The target is an acylphosphatase from Pezizomycotina fungi: MSNLKRIAFTVHGTVQGVGFRAFVQRKASHYGITGYVKNTSDGKVAGEAQGDPDSLKKLTADLNSGPRSAHVVKVETKELQPKEGERSFEA

The starting design is a 71-residue minibinder: SEEDDAGLDPEDRRYKEELAQRMVRDMKEKYRQYQEQGGSEALMRRFDRELDEYIARARREFREYRRRRHQ

Backbone model:
């Protein structure tokens, strides 16, 4: 029985150049979440995260907080189909 | 990125933080207002554009502040 859920996320605010990707990778790895995070050309932080629903709730709360120097205005999420065989969270 | 904190003295950092806190306060209030108006896709696209514009203005304001201060 598979309990994996996958989401796409986009973080809006002053969120680039503040260690956000390293922050997300650290939290995701701690929770056992796989996926990736990147800076977008329009100044946002975006990615995909896959794991159990409770872990994804924790990660989403962390996205709303951000690292110390970030100023998050909103986080958008969208549910996706889970992927098989993904083993890491890449930044 | 020119927005990297590595080269900022304490006064520059404080000013940048004040600008960012004002932006967050103003834009979170506007987000709440758009959600109260129904939060349609059109309203959310408008919100996203306004947020991007606010951030761009704040960055320009910070660069001008630094230029004048370090003249």
């Amino acid at each position: 029985m598979s309990n994996l859920k996958r989401i796409a996320f986009t973080v809006h605010g002053t969120v680039q150049g503040v260690g956000f990707r390293a922050f997300v990778q650290r939290k995701a790895s701690h929770y056992g979440i796989t996926g990736y995070v990147k800076n977008t050309s329009d100044g946002k932080v975006a990615g995909e995260a896959q794991g159990d629903p409770d872990s994804l709730k924790k990660l989403t709360a962390d996205l709303n907080s951000g690292p110390r120097s970030a100023h998050v205005v909103k986080v958008e999420t969208k549910e996706l189909q889970p992927k098989e065989g993904e083993r890491s969270f890449e930044a | 990125s020119e927005e990297d904190d590595a080269g900022l003295d304490p006064e520059d950092r404080r000013y940048k933080e004040e600008l960012a806190q004002r932006m967050v306060r103003d834009m979170k209030e506007k987000y709440r207002q758009y959600q109260e108006q129904g939060g349609s896709e059109a309203l959310m696209r408008r919100f996203d554009r306004e947020l991007d514009e606010y951030i761009a203005r704040a960055r320009r304001e910070f660069r001008e502040y630094r230029r004048r201060r370090h003249q």

The site lies mainly on the target's strands, at His12, Gly13, Thr14, Lys44 and the stretch from His71 to Glu76. The binder lays two helices across it, the first running from Glu17 to Tyr31 along the interface and the second from Phe47 to Ile55. All structures and binding effects here are computed, not measured. Each candidate changes binder residues in the baseline, the best design so far, and is compared with it.

Q: What happens with E17D, K28Y and L51F? Glu17 hydrogen-bonds to target His71, Lys28 rests on target Val73, and Leu51 on target His12 and Val73.

A: Predicted affinity falls sharply, and no reliable pose emerges. The shorter aspartate may not reach the histidine, and the aromatic rings may crowd the valine, but these effects cannot be separated.

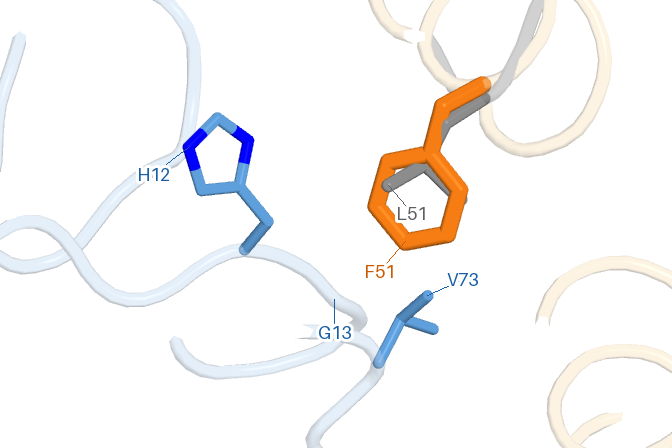
L51F near target His12, Gly13 and Val73, with the variant laid onto the earlier pose, the old side chain gray, the new one orange and the target's residues blue. These views use one predicted model apiece and draw its polar contacts as dashes; only those that persist from model to model count as bonds in the text.

Q: How about E17Q, V24T and K30R? Glu17 and Val24 both meet target His71, while Lys30 has no lasting contact.

A: Computed binding goes far down. Gln17 only grazes His71, Thr24 brushes the target from His71 to Val73, and Arg30 stays free. The lost hydrogen bond is a plausible cause.

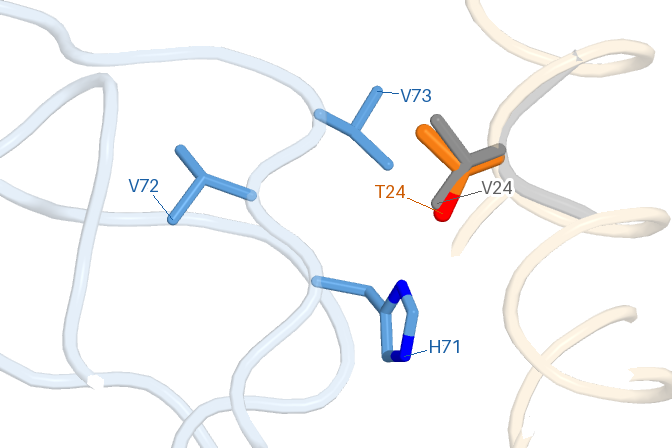
V24T beside target His71, Val72 and Val73.

Q: Suppose E17Q comes with D48R and I55L? Asp48 forms a salt bridge with target Lys74, close to the like-charged target Glu76, and Ile55 lies against target Gly13 and Thr14.

A: This candidate comes out far behind in the prediction, with its placement uncertain. Arginine might suit Glu76, but it would put a positive charge beside Lys74, and the other changes may hurt too.

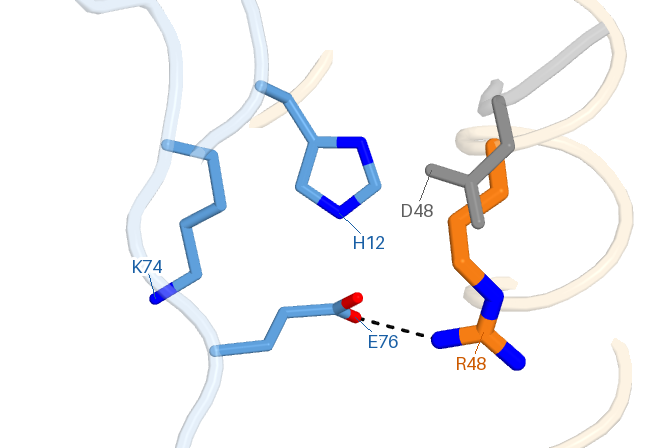
D48R with target His12, Lys74 and Glu76.

Q: What do E17A, F47E and I55D do? Besides Glu17's bond to target His71, they involve Phe47, which covers target Val73 and Lys74, and Ile55 over target Gly13 and Thr14.

A: They are expected to reduce affinity greatly, and the model finds no convincing complex. Alanine cannot make the side-chain hydrogen bond, and burying acids in place of hydrophobic groups is probably costly.

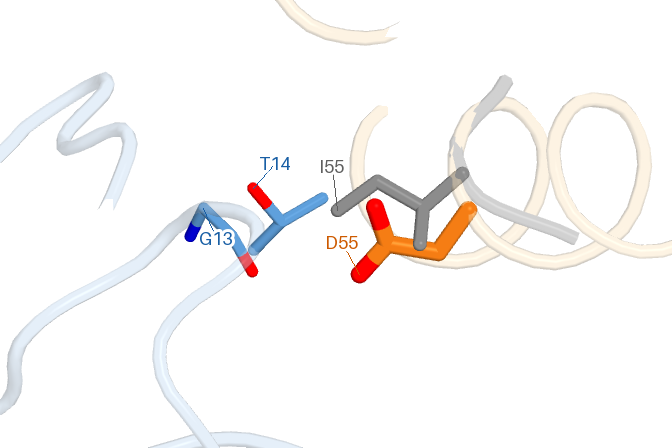
I55D near target Gly13 and Thr14, with the variant laid onto the earlier pose.

Q: Where do A20D, K28W and F47L lead? Ala20 sits against target His71, Lys28 against target Val73, and Phe47 against that valine and target Lys74.

A: To a steep fall in predicted affinity, without a trustworthy pose. Tryptophan may be too bulky and leucine may cover less surface than the ring, though neither is tested alone.

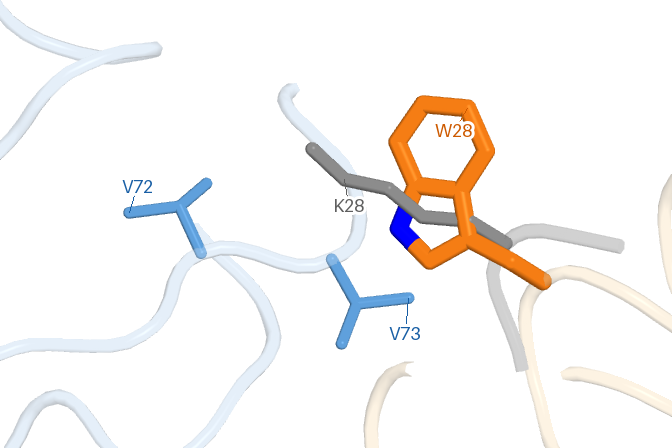
K28W beside target Val72 and Val73.

Q: What about A20E, M27F and D48S? Ala20 touches target His71, Met27 leans on target Val73, and Asp48 pairs with target Lys74.

A: Computed binding drops a long way, and the binder's position is unresolved. Serine cannot keep the salt bridge, and a rigid ring may fit the valine less easily than flexible methionine.

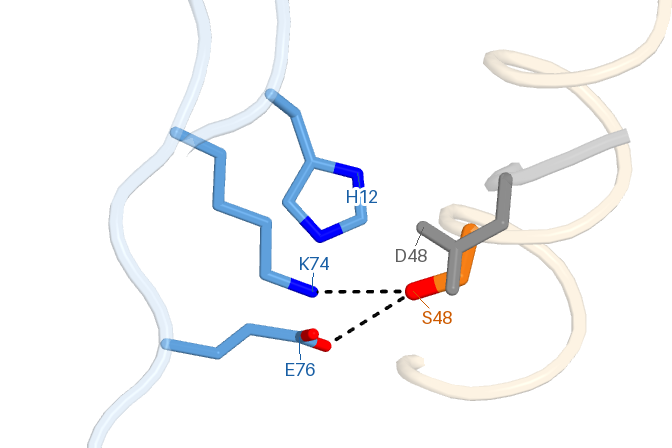
D48S with target His12, Lys74 and Glu76.

Q: What does A20Q do alone, lengthening the small side chain that meets target His71?

A: Predicted affinity falls. Gln20 packs against target Thr14 and His71 and hydrogen-bonds to the histidine, but binder Met27 loses target Val73 and binder Ile55 loses Thr14. The local gain seems to be paid for with looser packing elsewhere.

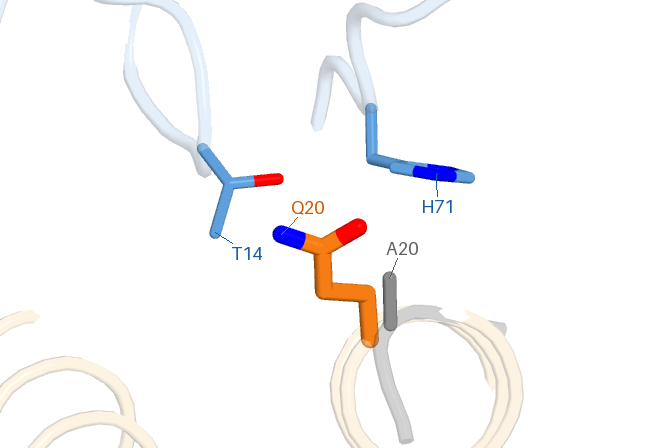
A20Q beside target Thr14 and His71.

Q: How do E17N, K28L and I55L fare? The original residues contact target His71, Val73 and the Gly13–Thr14 pair, respectively.

A: They finish far behind in the prediction, and no dependable pose is found. Asparagine is shorter than glutamate and uncharged, which could cost the bond to His71, but any of the changes may contribute.

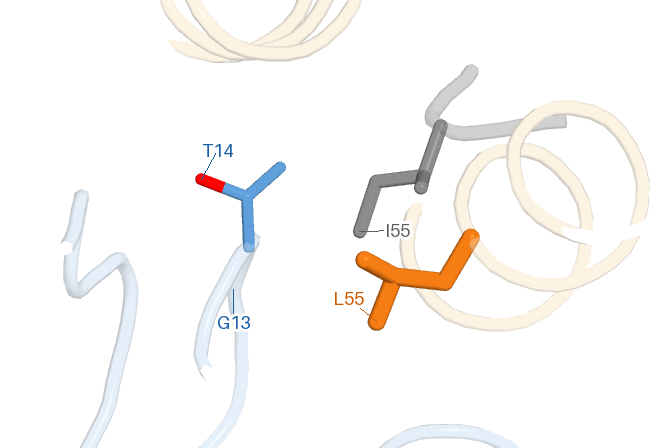
I55L next to target Gly13 and Thr14.

Q: And V24S, M27S and F47Y? Val24 meets target His71, Met27 meets target Val73, and Phe47 spans target Val73 and Lys74.

A: Computed binding goes down heavily, leaving the arrangement in doubt. The serines remove nonpolar surface and tyrosine adds a hydroxyl, so the hydrophobic cover around Val73 probably suffers.

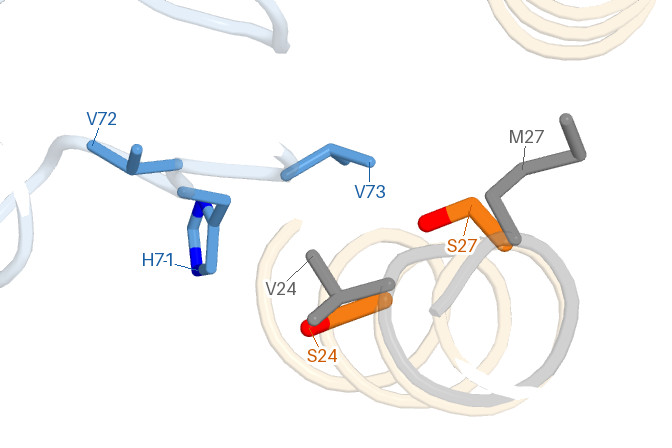
V24S and M27S near target His71, Val72 and Val73, with the variant laid onto the earlier pose.

Q: What is the effect of I55L by itself, where isoleucine lies on target Gly13 and Thr14?

A: Predicted affinity plunges, and the model cannot place the binder with confidence. Leucine is the same size but branches farther from the backbone, so shape appears to matter against this glycine. The change could by itself account for the earlier losses that included it.

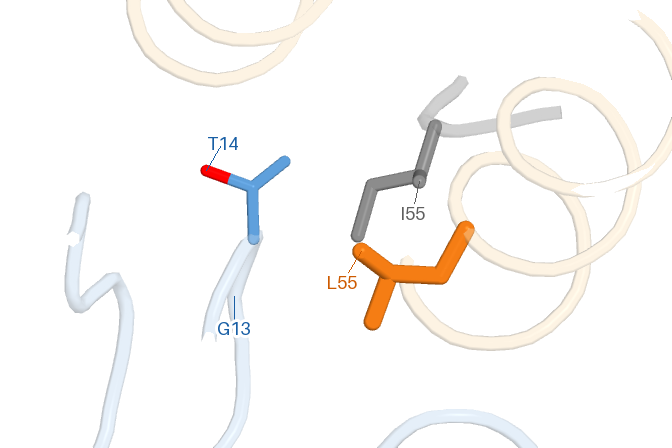
I55L on its own, with target Gly13 and Thr14.

Q: What comes of S1D, A20E and M44Q? Ser1 has no stable contact, Ala20 rests on target His71, and binder Met44 just grazes target Lys74.

A: Predicted affinity rises, and this becomes the baseline. Asp1 packs against target Arg21 and forms a salt bridge with it, Glu20 reaches target Thr14 and His71, and Gln44 brushes target Glu76. Binder Asp4 gains target Gly17, while binder Met23 loses target Val73. The acidic tail may be adding an anchor, though the changes share the credit. A20E is evidently tolerable, which points to M27F or D48S in its earlier outing.

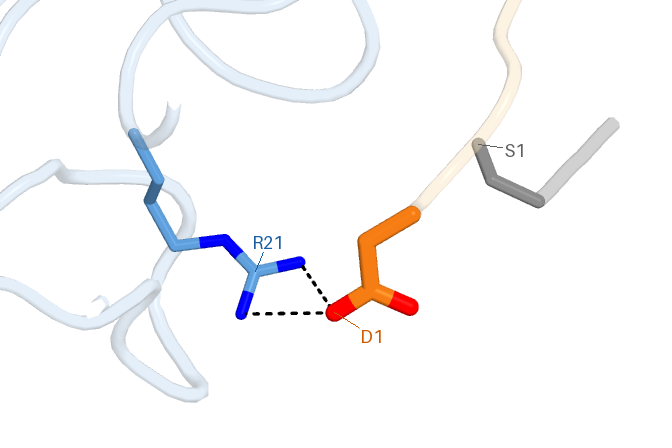
S1D and target Arg21, with the old binder laid onto the new pose.

Q: How does this baseline respond to Q21R, K28F and D48N? Binder Gln21 lightly touches target His71, Lys28 now only skims target Val72 and Val73, and Asp48 still pairs with target Lys74.

A: Computed binding goes far down, with no credible pose. Asparagine keeps aspartate's shape without its charge, so the lost salt bridge is one suspect, alongside the larger side chains on the first helix.

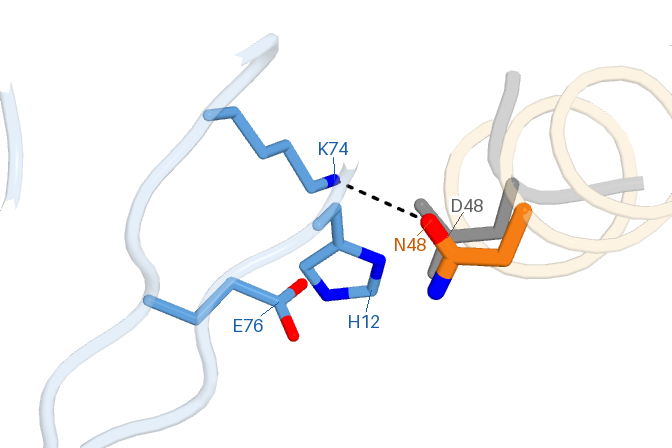
D48N with target His12, Lys74 and Glu76.

Q: What if E17K alone reverses the charge of the residue hydrogen-bonded to target His71?

A: It is expected to reduce affinity severely. Lys17 makes no steady contact with the target. Since candidates carrying aspartate, glutamine, asparagine or alanine here also lost, the histidine likely favors both the reach and the charge of glutamate.

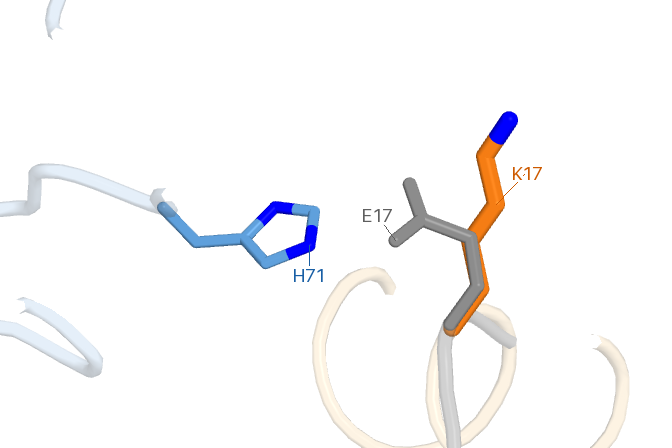
E17K and target His71.

Q: What follows from E20R, Y31F and D48N? Glu20 lies on target Thr14 and His71, while Tyr31 packs against target Lys74, the partner of Asp48.

A: The candidate lands far behind in the prediction and lacks a reliable pose. Both E20R and D48N remove negative charge opposite a site bearing histidines and lysines, which may explain it. The value of the tyrosine hydroxyl remains unknown.

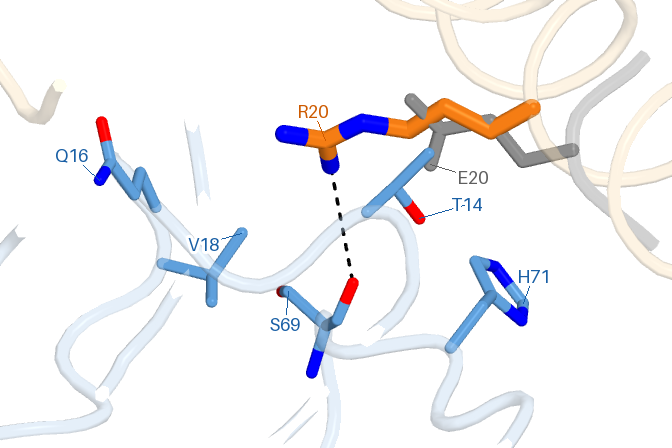
E20R among target Thr14, Gln16, Val18, Ser69 and His71.

Q: What does D1L do, given that Asp1 packs and forms a salt bridge with target Arg21?

A: Predicted affinity falls. Leu1 finds no lasting partner, binder Asp4 leaves target Gly17, and binder Ile55 loses target Thr14. This isolated change suggests that the aspartate's charge helps hold the tail against the target.

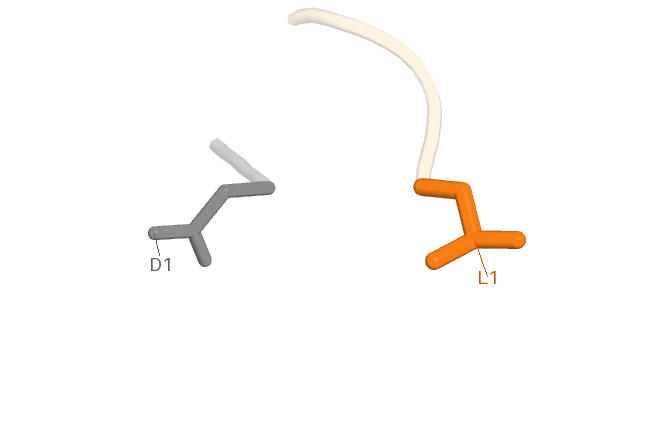
D1L with the old binder laid onto the new pose and no target residue near enough to draw.

Q: How do M27I, F47K and L51F turn out? All three original residues press on target Val73, and Phe47 also on target Lys74.

A: Computed binding declines steeply, and the complex is no longer well defined. The changes reshape the hydrophobic cluster around the valine and bring one lysine up against another, either of which could be responsible.

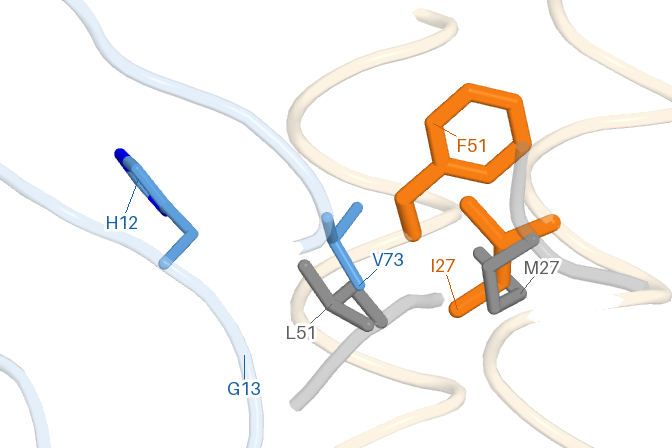
L51F and M27I near target His12, Gly13 and Val73.

Q: What about E2R, E20M and L51H? Glu2 skims the target loop of Gly17, Val18 and Gly19, Glu20 contacts target Thr14 and His71, and Leu51 contacts target Val73.

A: Predicted affinity falls a long way, with no pose to trust. Arginine in the tail might be repelled by target Arg21, and polar histidine is probably a poor partner for valine.

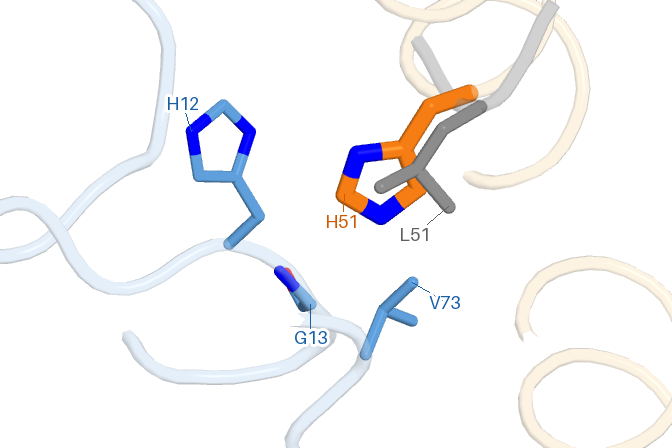
L51H near target His12, Gly13 and Val73.

Q: What does A58M do at a second-helix position with no steady target contact?

A: Computed binding goes up, and the change joins the baseline. Met58 only brushes target Thr14, but binder Met23 regains target Val73. The longer side chain may fill space at the edge of the interface and steady its neighbors.

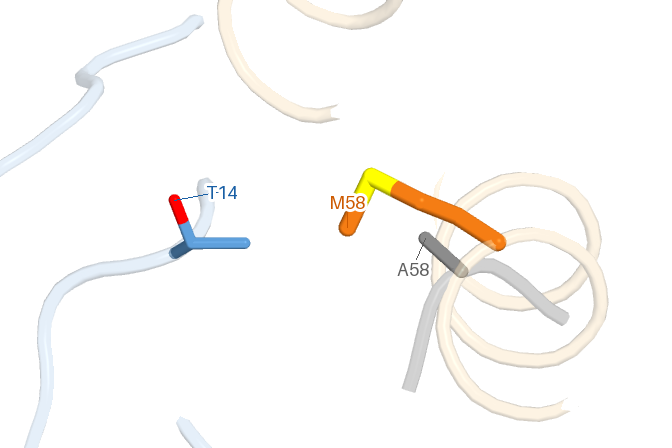
A58M beside target Thr14.

Q: And Q21E, V24T and D26V? Binder Gln21 grazes target His71, Val24 packs against it, and Asp26 has no stable contact.

A: This candidate comes out ahead in the prediction, and all three changes are kept. Glu21 still only grazes His71, Thr24 lightly touches the target from His71 to Val73, and Val26 stays clear. These contacts do not explain the gain. V24T also appeared in a losing candidate, which adds to the suspicion that E17Q did the damage there.

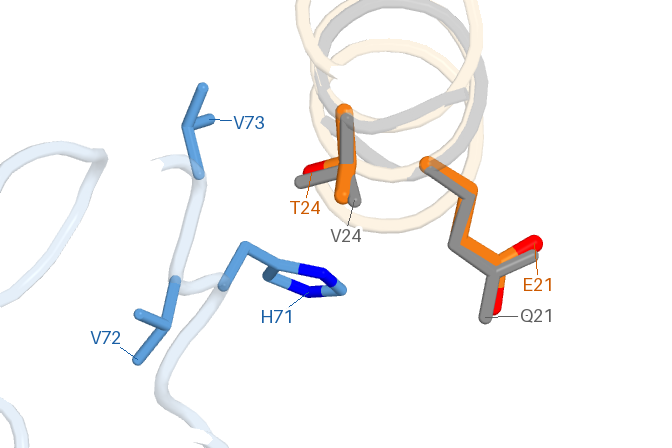
V24T and Q21E near target His71, Val72 and Val73.

That last candidate is the best overall. It carries S1D, A20E, Q21E, V24T, D26V, M44Q and A58M, has a confidently modelled interface, and comes out far ahead of the start in the prediction: DEEDDAGLDPEDRRYKEELEERMTRVMKEKYRQYQEQGGSEALQRRFDRELDEYIARMRREFREYRRRRHQ

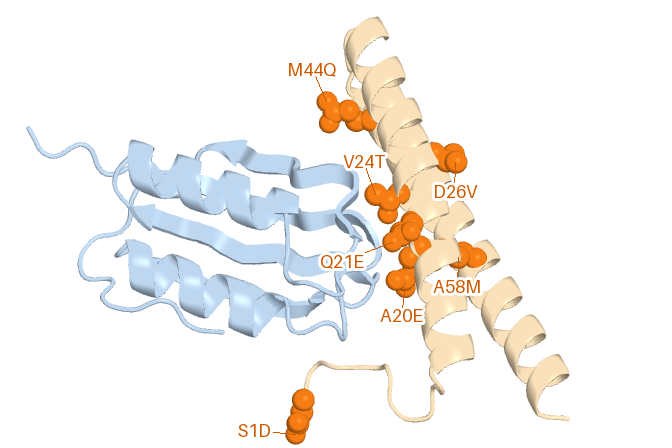
The final complex, with the target pale blue, the binder pale orange and the side chains that differ from the start as orange spheres.

The predictions favor a close-fitting hydrophobic center. Binder Met23, Met27, Phe47, Leu51 and the Lys28 side chain surround target Val73, Tyr31 rests on target Lys74, and Ile55 fits over target Gly13 and Thr14.

Around that center, they favor acids. Binder Glu17 hydrogen-bonds to target His71, Glu20 packs on target Thr14 and His71, and Asp48 and Asp52 pair with target Lys74 and Lys44, respectively. An acidic tail seems to help as well. In the final model, binder Glu2 rather than Asp1 makes the salt bridge to target Arg21, the backbones of Glu2 and Glu3 hydrogen-bond to the backbone of target Gly17, and Asp4 packs against that glycine.

The clearest things to avoid, each tested alone, are lysine at binder position 17 and leucine at 55, followed by leucine at 1 and glutamine at 20. Removing the acid at 48, or putting new rings or charges around target Val73, also goes with lower predicted affinity, though only in combination with other changes. The modelled gains come from the margins of the interface, with the center left in place.